# Nanobody variants at the interface with NleG

The target is the non-LEE-encoded effector NleG of Escherichia coli.

Target sequence: MLRNRILSALPGMGGRNSLQEKISECAFTVDIEKLQCPITLEQPEKGIFVKNSDGSDVCTLFDAAAFSRLTGEDLPHPLTREPITSSMIVSQEQCIYDQAKGNFVIK

Starting nanobody (VHH), numbered sequentially along the chain: QVQLQESGGGLVQPGGSLRLSCAASGDTSGFFSQGWYRQSPGKQRELVATINSDGKTYHVYSVKGRFTISRENAKNAWYLQMNSLKPEDTGVYYCHAEQEGRPESWGQGTQVTVSS

Predicted structure:
Amino acid sequence: MLRNRILSALPGMGGRNSLQEKISECAFTVDIEKLQCPITLEQPEKGIFVKNSDGSDVCTLFDAAAFSRLTGEDLPHPLTREPITSSMIVSQEQCIYDQAKGNFVIK
Amino acid sequence: QVQLQESGGGLVQPGGSLRLSCAASGDTSGFFSQGWYRQSPGKQRELVATINSDGKTYHVYSVKGRFTISRENAKNAWYLQMNSLKPEDTGVYYCHAEQEGRPESWGQGTQVTVSS
Repeated sequence: MLRNRILSALPGMGGRNSLQEKISECAFTVDIEKLQCPITLEQPEKGIFVKNSDGSDVCTLFDAAAFSRLTGEDLPHPLTREPITSSMIVSQEQCIYDQAKGNFVIK
Repeated sequence: QVQLQESGGGLVQPGGSLRLSCAASGDTSGFFSQGWYRQSPGKQRELVATINSDGKTYHVYSVKGRFTISRENAKNAWYLQMNSLKPEDTGVYYCHAEQEGRPESWGQGTQVTVSS
């Protein structure tokens, strides 16, 4: 993971304007216990759901601030190493936990 | 430059076990993340597990309880113990590392095939 670079650096202002707006719109207060952000390896207080790729229905929960810094550095999706697009960022209401898959998915 | 070399892949029956090893050589200072990715035929590369500099681990849900990442710092090596293997675990497994001030590093990949 890119944990050190994201946690230790201030985000640059040359990031993706539509990505930052979408992150701000879709971030939510996490009330689901025992969920670990792949970037921080901690449970996020403010979270965001992000599709694993543009064509995927599978979503991963990230700490919103850590994910914002990752996008500001033009770094790839931590799980798939693909470029991040604004369409991958989804609202809390779009996602549900699927026990059969063991993942969050788009409804 | 750091070089990463995987070993331990092979053909195994469903329910079997394999242990993958990644050996790092060259400039091995400053690792803050070490891990494993895999790529199945016709699919994109995906994270399997990571271990950070303080020893915390992350496993994707599809392997949790079956796979375990570990590390031997004295050897600049990390491992993936894979138990209860399923056909869907078939793919090329790559070790991966991140170092301060350097681009990410990848191994060449080792084939894991789970087939009856």

All structures and outcomes below are computed predictions, with no laboratory measurement behind them.

## The target's N-terminus and nearby surfaces

The complex between the target and the Thr50Ile/Asn52Leu/Glu104Trp variant is predicted to be far weaker than that of the working design, initially the starting nanobody. Before mutation, binder Thr50 and Asn52 in CDR2 lie against target Met1 and Leu41, respectively, and Glu104 in CDR3 forms a salt bridge with target Arg81. Tryptophan cannot keep that charge pair, but the variant has no reliable pose and the three effects cannot be separated.

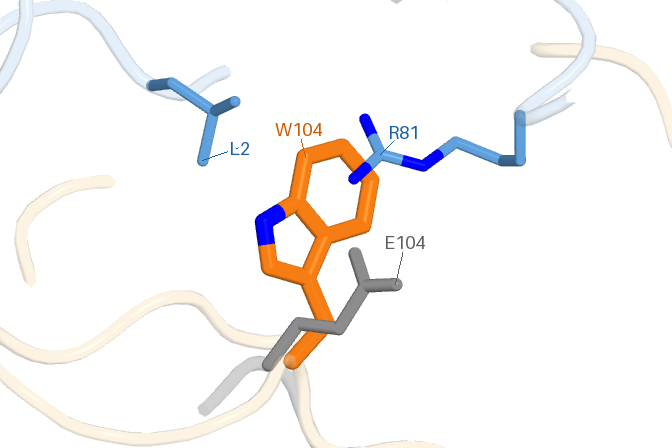
Glu104Trp, overlaid on the earlier pose, with target Leu2 and Arg81; in the close-ups, old side chains are gray, new ones orange and target residues blue. Throughout, dashed lines are the polar contacts of just the one model drawn; the description keeps to bonds found in a majority of the models.

Per the model, binding after Phe32Thr/Ser33Val/Asn52Glu moves sharply downward. In the working design, CDR1 residues Phe32 and Ser33 only graze the target's N-terminus, while binder Asn52 meets target Leu41. Removing an aromatic ring and putting a charge beside a leucine could both be costly, although the model cannot place this variant well enough to tell.

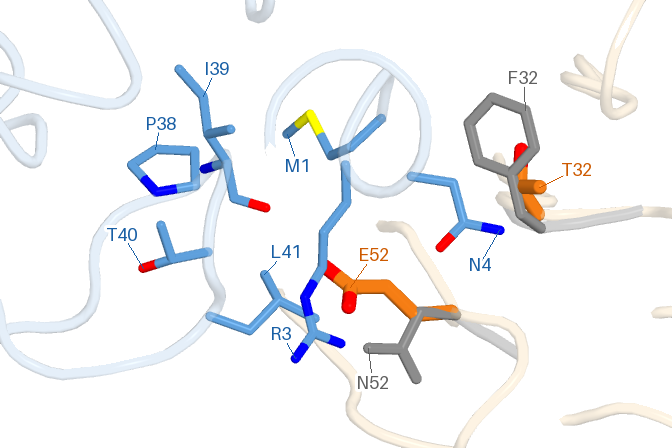
Phe32Thr and Asn52Glu, overlaid on the earlier pose, with target Met1, Arg3, Asn4 and Pro38 through Leu41.

In this binder, Ser33Leu/Gln99Glu/Glu100Phe is predicted to boost binding. The pose shifts, and CDR1 position 33 exchanges a faint contact with target Met1 for packing against target Leu41. In CDR3, Glu100 had no persistent partner, whereas Phe100 rests against target Arg69, Glu73 and Leu75. Position 99 makes no lasting contact in either form, and binder Glu98 gains a salt bridge with target Arg81. Added nonpolar contact is a plausible explanation, though no single mutation can be credited. All three enter the working design.

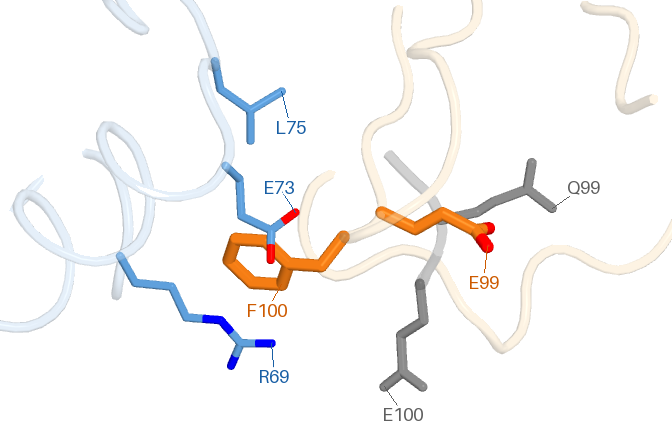
Glu100Phe and Gln99Glu, with the earlier binder overlaid on the variant's pose, beside target Arg69, Glu73 and Leu75.

## The target loop from Gln36 to Glu42

Consider Lys56Arg/Tyr58Glu/Phe100Ala. Relative to the working design, predicted affinity is greatly lowered. In CDR2, Lys56 had lain along target Leu41 and paired with target Glu42, and Tyr58 had covered target Gln36, Pro38 and Leu41. Arginine preserves the charge, but the other mutations remove two contacting rings, including the one beside target Leu75. That may account for the absence of a dependable pose.

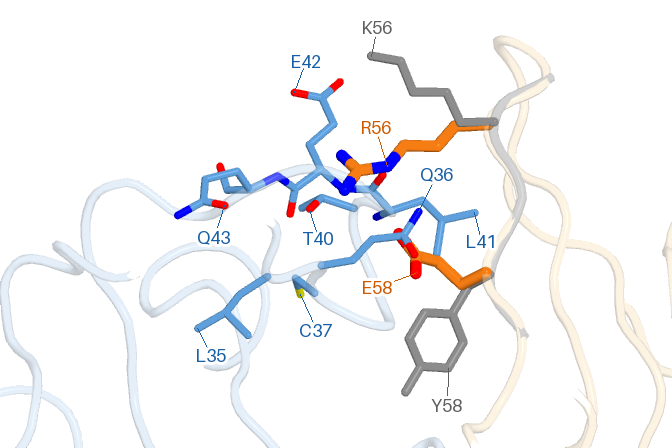
Tyr58Glu and Lys56Arg, overlaid on the earlier pose, with target Leu35 through Cys37 and Thr40 through Gln43.

The Leu33Tyr variant is expected to bind the target far less tightly than the working design. Binder Leu33 sits against target Leu41, and with tyrosine the model finds no convincing arrangement. A long, rigid ring bearing a hydroxyl probably fits this nonpolar site poorly.

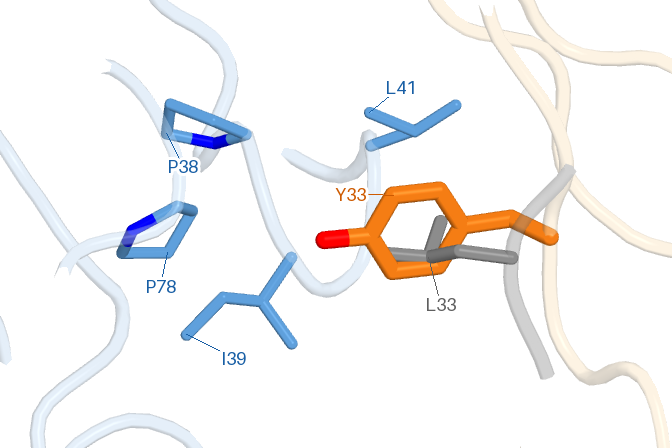
Leu33Tyr with target Pro38, Ile39, Leu41 and Pro78.

Modelled binding after Phe32Leu falls steeply. Binder Phe32 makes only a glancing contact with target Ile39, yet leucine leaves the complex without a trustworthy pose. So small a contact does not explain the loss; the ring may help to shape CDR1.

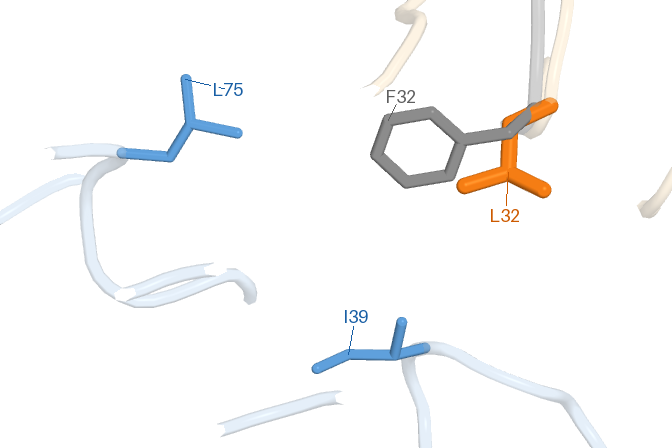
Phe32Leu with target Ile39 and Leu75.

In this binder, Thr50Gly reduces predicted binding. Binder Thr50 lightly brushes target Pro38 and Leu41, while glycine retains only the slight Leu41 contact. Framework Tyr61 also loses contact with target Lys101. Threonine may fill a small space or steady its strand in a way that glycine cannot. The working design keeps Thr50.

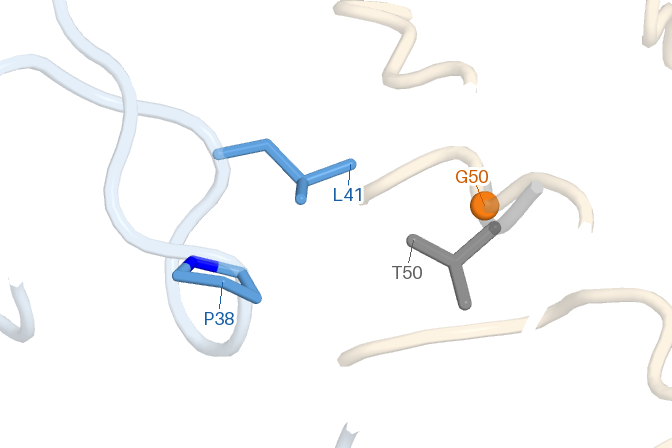
Thr50Gly with target Pro38 and Leu41.

## CDR3 and its neighbors in CDR1 and CDR2

Consider Glu98Met. The computed affinity of the binder for the target is greatly raised. This CDR3 mutation gives up the salt bridge to target Arg81, and methionine itself only skims target Leu75. Framework Tyr37 also loses a hydrogen bond to Arg81. The gains appear elsewhere: binder Phe100 now reaches target Ile39 and Leu70, and binder Glu104 meets target Leu75.

An uncharged residue at position 98 may let CDR3 settle more closely against the nonpolar surface, while binder Glu104 still supplies a partner for target Arg81. A modelled salt bridge is therefore not always worth preserving. Glu98Met is carried into the working design.

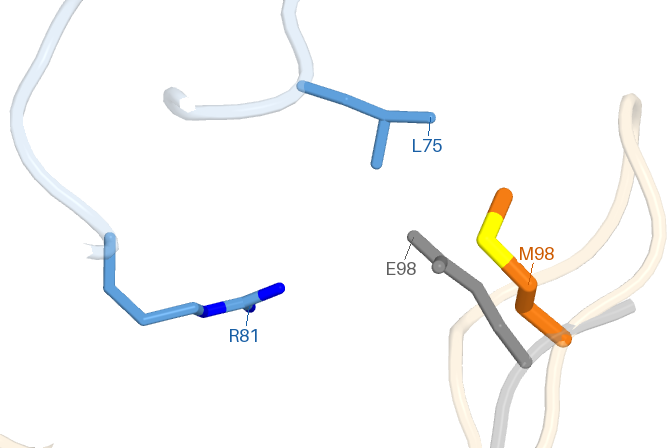
Glu98Met with target Leu75 and Arg81.

The complex with the Thr50Phe/Asn52Tyr/His96Tyr variant is predicted to be much weaker than that of the working design. Binder Thr50 had been marginally in contact with target Pro38 and Leu41, as had CDR3 His96 with target Arg81. Binder Asn52 had touched target Leu2 and Leu41 and hydrogen-bonded to the backbone of target Thr40. No credible pose emerges, perhaps because three larger side chains crowd the interface and displace that bond.

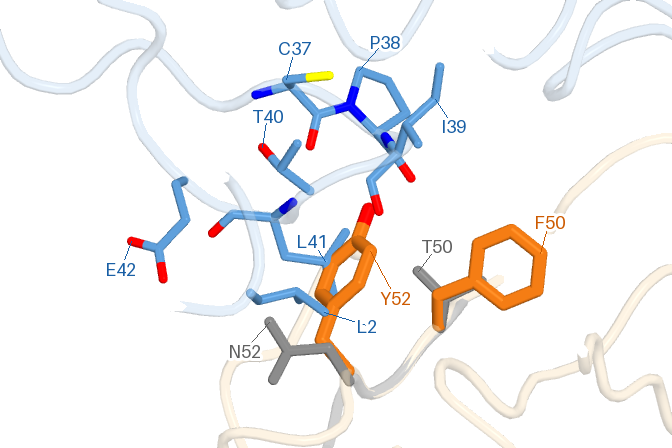
Asn52Tyr and Thr50Phe, overlaid on the earlier pose, with target Leu2 and Cys37 through Glu42.

Per the model, binding after Leu33Ile/Tyr58Phe/Gly101Lys drops a long way. In the working design, Leu33 contacts target Ile39 and Leu41, Tyr58 covers target Gln36, Pro38 and Leu41, and the backbone of CDR3 Gly101 hydrogen-bonds to target Glu73. The variant cannot be placed with confidence. Lysine might restrict a backbone shape that glycine allows, but this combination isolates neither that effect nor the role of the tyrosine hydroxyl.

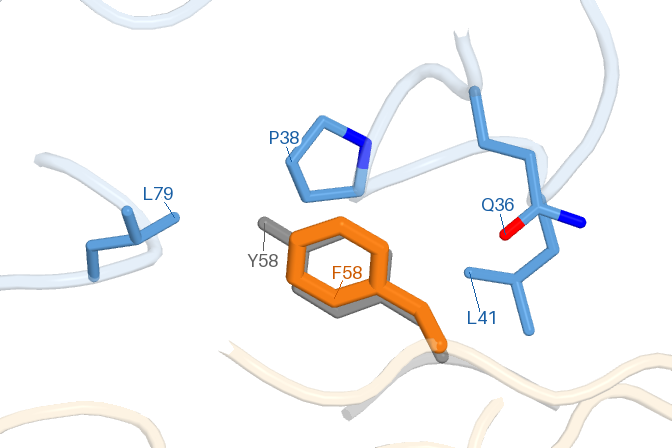
Tyr58Phe with target Gln36, Pro38, Leu41 and Leu79.

## Around target Leu41 and Glu42

In this binder, Lys56Phe is expected to reduce binding severely. Binder Lys56 offers both a hydrocarbon stem for target Leu41 and a positive tip for target Glu42. Phenylalanine still touches Glu42 but loses the salt bridge and the Leu41 contact. Binder Phe100 also withdraws from target Ile39 and Leu70, suggesting that the CDR2 charge pair helps to seat the whole binder.

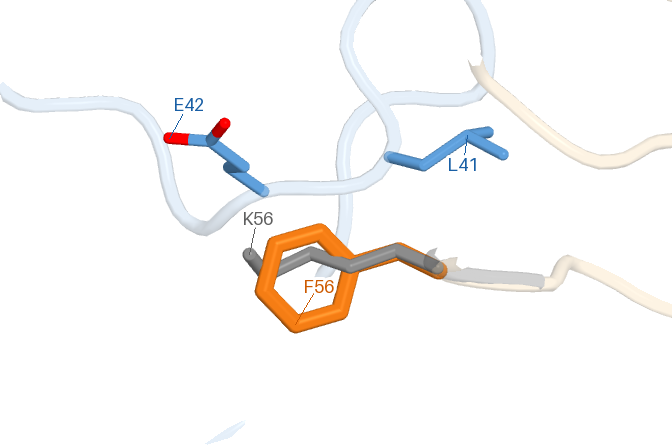
Lys56Phe with target Leu41 and Glu42.

Consider Asn52Met. Against the working design, predicted affinity is far lower. The binder adopts a different pose, with Met52 against target Pro38, Pro78 and Leu79 instead of Leu2 and Leu41. Methionine cannot reproduce the side-chain hydrogen bonding of asparagine, and the bond to the backbone of target Thr40 is gone. A compact polar residue seems to suit this site, consistent with the losses in the combinations carrying leucine, glutamate or tyrosine here.

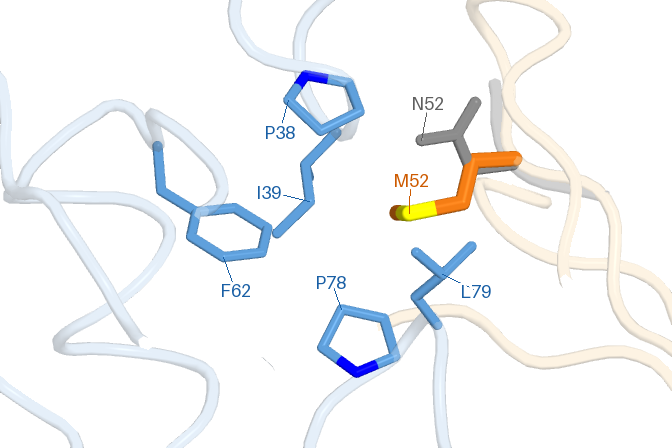
Asn52Met, with the earlier binder overlaid on the variant's pose, beside target Pro38, Ile39, Phe62, Pro78 and Leu79.

The Lys56Ser/Phe100His/Glu104Thr variant is modelled as binding much less tightly than the working design. The salt bridges to target Glu42 and Arg81 disappear, and the pose changes. Binder Ser56 has no stable partner. His100 leaves the site around target Ile39 and Leu75 for target Leu35, Gln36, Asn103 and Phe104, while binder Thr104 hydrogen-bonds to the backbone of target Leu41. These new contacts apparently do not replace the old ones, though the loss cannot be assigned to one mutation.

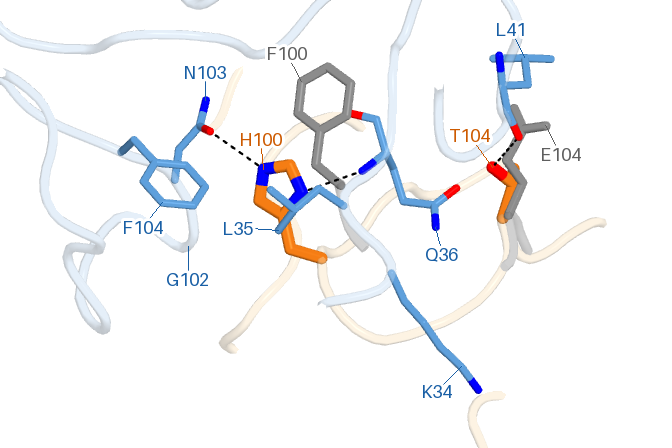
Phe100His and Glu104Thr, with the earlier binder overlaid on the variant's pose, beside target Lys34 through Gln36, Leu41 and Gly102 through Phe104.

Computed binding after Leu33Ile moves strongly downward. Isoleucine contacts target Ile39 and Leu41 just as leucine does, but binder Phe100 loses its contact with Ile39. The contacts only partly explain so large an effect. Branching nearer the backbone may disturb how CDR1 and CDR3 fit together, and this mutation could alone account for the loss with Leu33Ile/Tyr58Phe/Gly101Lys.

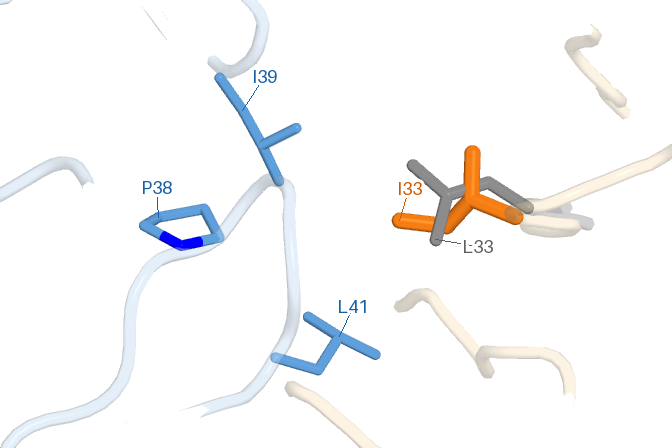
Leu33Ile with target Pro38, Ile39 and Leu41.

## The Leu75 and Pro38 surfaces of the target

In this binder, Glu104Asp is predicted to weaken binding greatly. Binder Glu104 lies against target Leu75 while forming its salt bridge with target Arg81. Aspartate has the same charge but is one methylene shorter, and the variant yields no reliable pose. Reach probably matters here as well as charge.

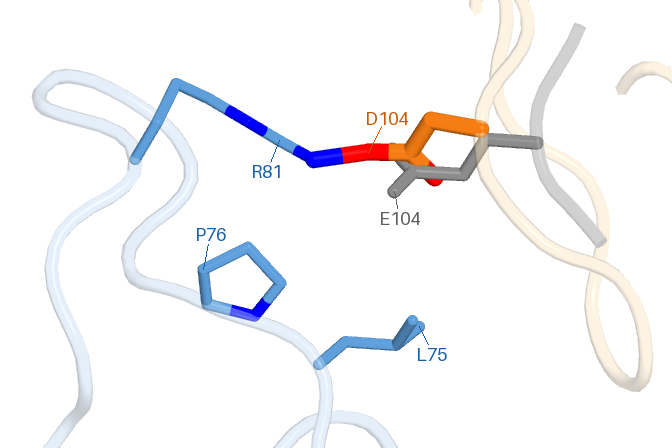
Glu104Asp with target Leu75, Pro76 and Arg81.

Consider Phe100Met. Relative to the working design, expected affinity is sharply lowered. Binder Phe100 occupies a site lined by target Ile6, Ile39, Arg69, Leu70, Glu73 and Leu75, of which methionine retains only Arg69. Binder Phe32 and Asn52 also lose target Leu2, and binder Gly101 loses its hydrogen bond to target Glu73. A broad, rigid, nonpolar ring appears to fill this site and support neighboring contacts better than a flexible chain.

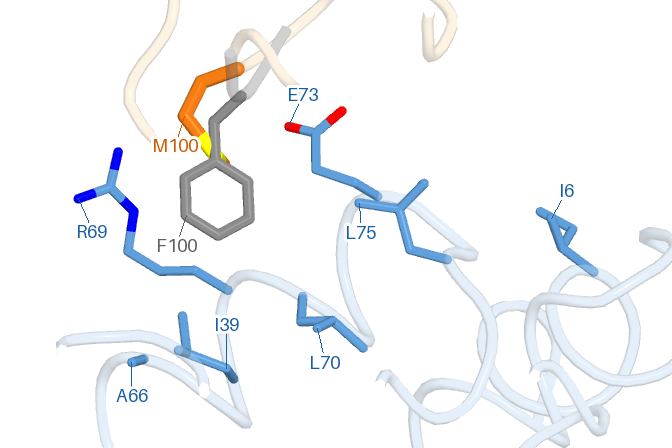
Phe100Met with target Ile6, Ile39, Ala66, Arg69, Leu70, Glu73 and Leu75.

The complex with the Tyr58Arg variant is predicted to be far weaker than that of the working design. Binder Tyr58 presents a flat face to target Gln36, Pro38 and Leu41, and arginine leaves the pose unresolved. A flexible, charged side chain is probably a poor match for this uncharged patch.

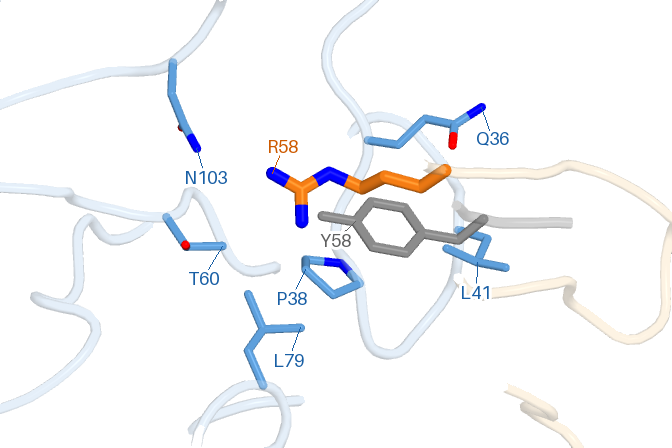
Tyr58Arg with target Gln36, Pro38, Leu41, Thr60, Leu79 and Asn103.

Per the model, binding after Leu33Val/Tyr58Asn/Phe100Tyr declines steeply, and no dependable pose is found. Valine shortens the binder side chain facing target Ile39 and Leu41, and asparagine removes the ring over target Pro38. Tyrosine adds a hydroxyl to the ring that sat among target Ile6, Ile39, Leu70 and Leu75. Any of these could contribute, so the effect of Phe100Tyr alone remains unknown.

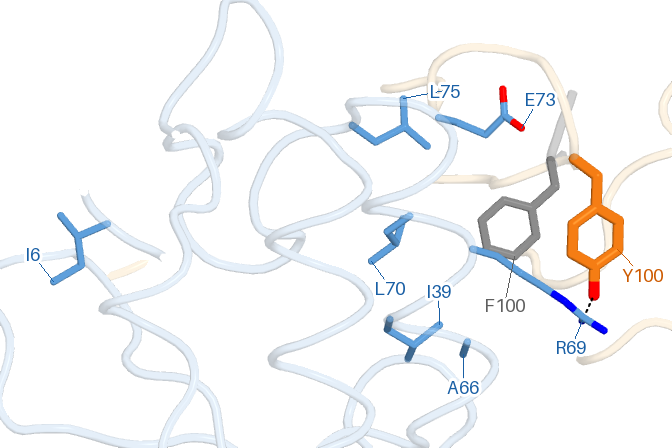
Phe100Tyr with target Ile6, Ile39, Ala66, Arg69, Leu70, Glu73 and Leu75.

## The final design and the target's preferences

The best design overall carries Ser33Leu/Glu98Met/Gln99Glu/Glu100Phe. It has a confidently modelled interface and is predicted to bind far more tightly than the starting nanobody.

Final sequence: QVQLQESGGGLVQPGGSLRLSCAASGDTSGFFLQGWYRQSPGKQRELVATINSDGKTYHVYSVKGRFTISRENAKNAWYLQMNSLKPEDTGVYYCHAMEFGRPESWGQGTQVTVSS

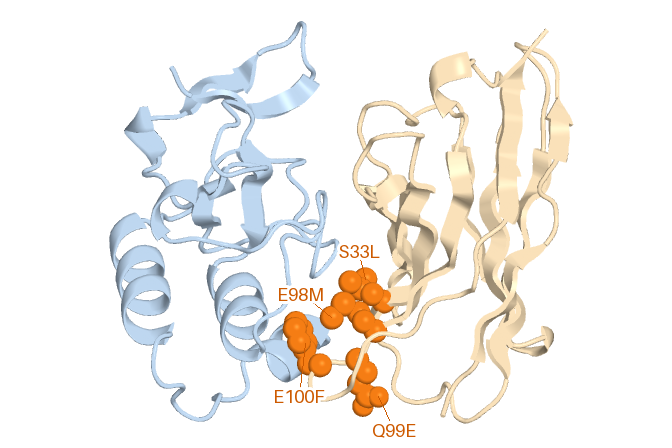
The whole final complex, with the target pale blue, the binder pale orange and side chains that differ from the start shown as orange spheres.

The predictions favor closely fitted nonpolar side chains around target Ile39, Leu41 and Leu75. Binder position 100 is best served by phenylalanine, position 33 by leucine and position 58 by tyrosine. Phenylalanine is also preferred at position 32, where it contacts target Leu2, Ile6 and Ile39 in the final model. At position 98, methionine is favored over glutamate, apparently through its effect on neighboring contacts. Nothing establishes a preference at position 99.

Polar contacts frame this surface. The model favors binder Lys56 opposite target Glu42, the full length of binder Glu104 opposite target Arg81, and binder Asn52 at the backbone of target Thr40, with threonine retained at position 50. Binder Gly101, changed only in combination, bonds through its backbone to target Glu73. Framework Tyr37, Leu47 and Trp106 meet the target's Pro78 to Arg81 loop, and binder Thr57 and Tyr61 reach target Gln36 and Lys101, respectively, but none of these binder residues was varied.

The predictions argue against removing the rings at binder positions 32, 58 and 100, putting isoleucine or tyrosine at 33, reducing 50 to glycine, trading polar residues for hydrophobic ones at 52 or 56, and shortening the acid at 104. Even conservative substitutions can carry large predicted penalties here, so side-chain shape and length deserve as much attention as chemical class.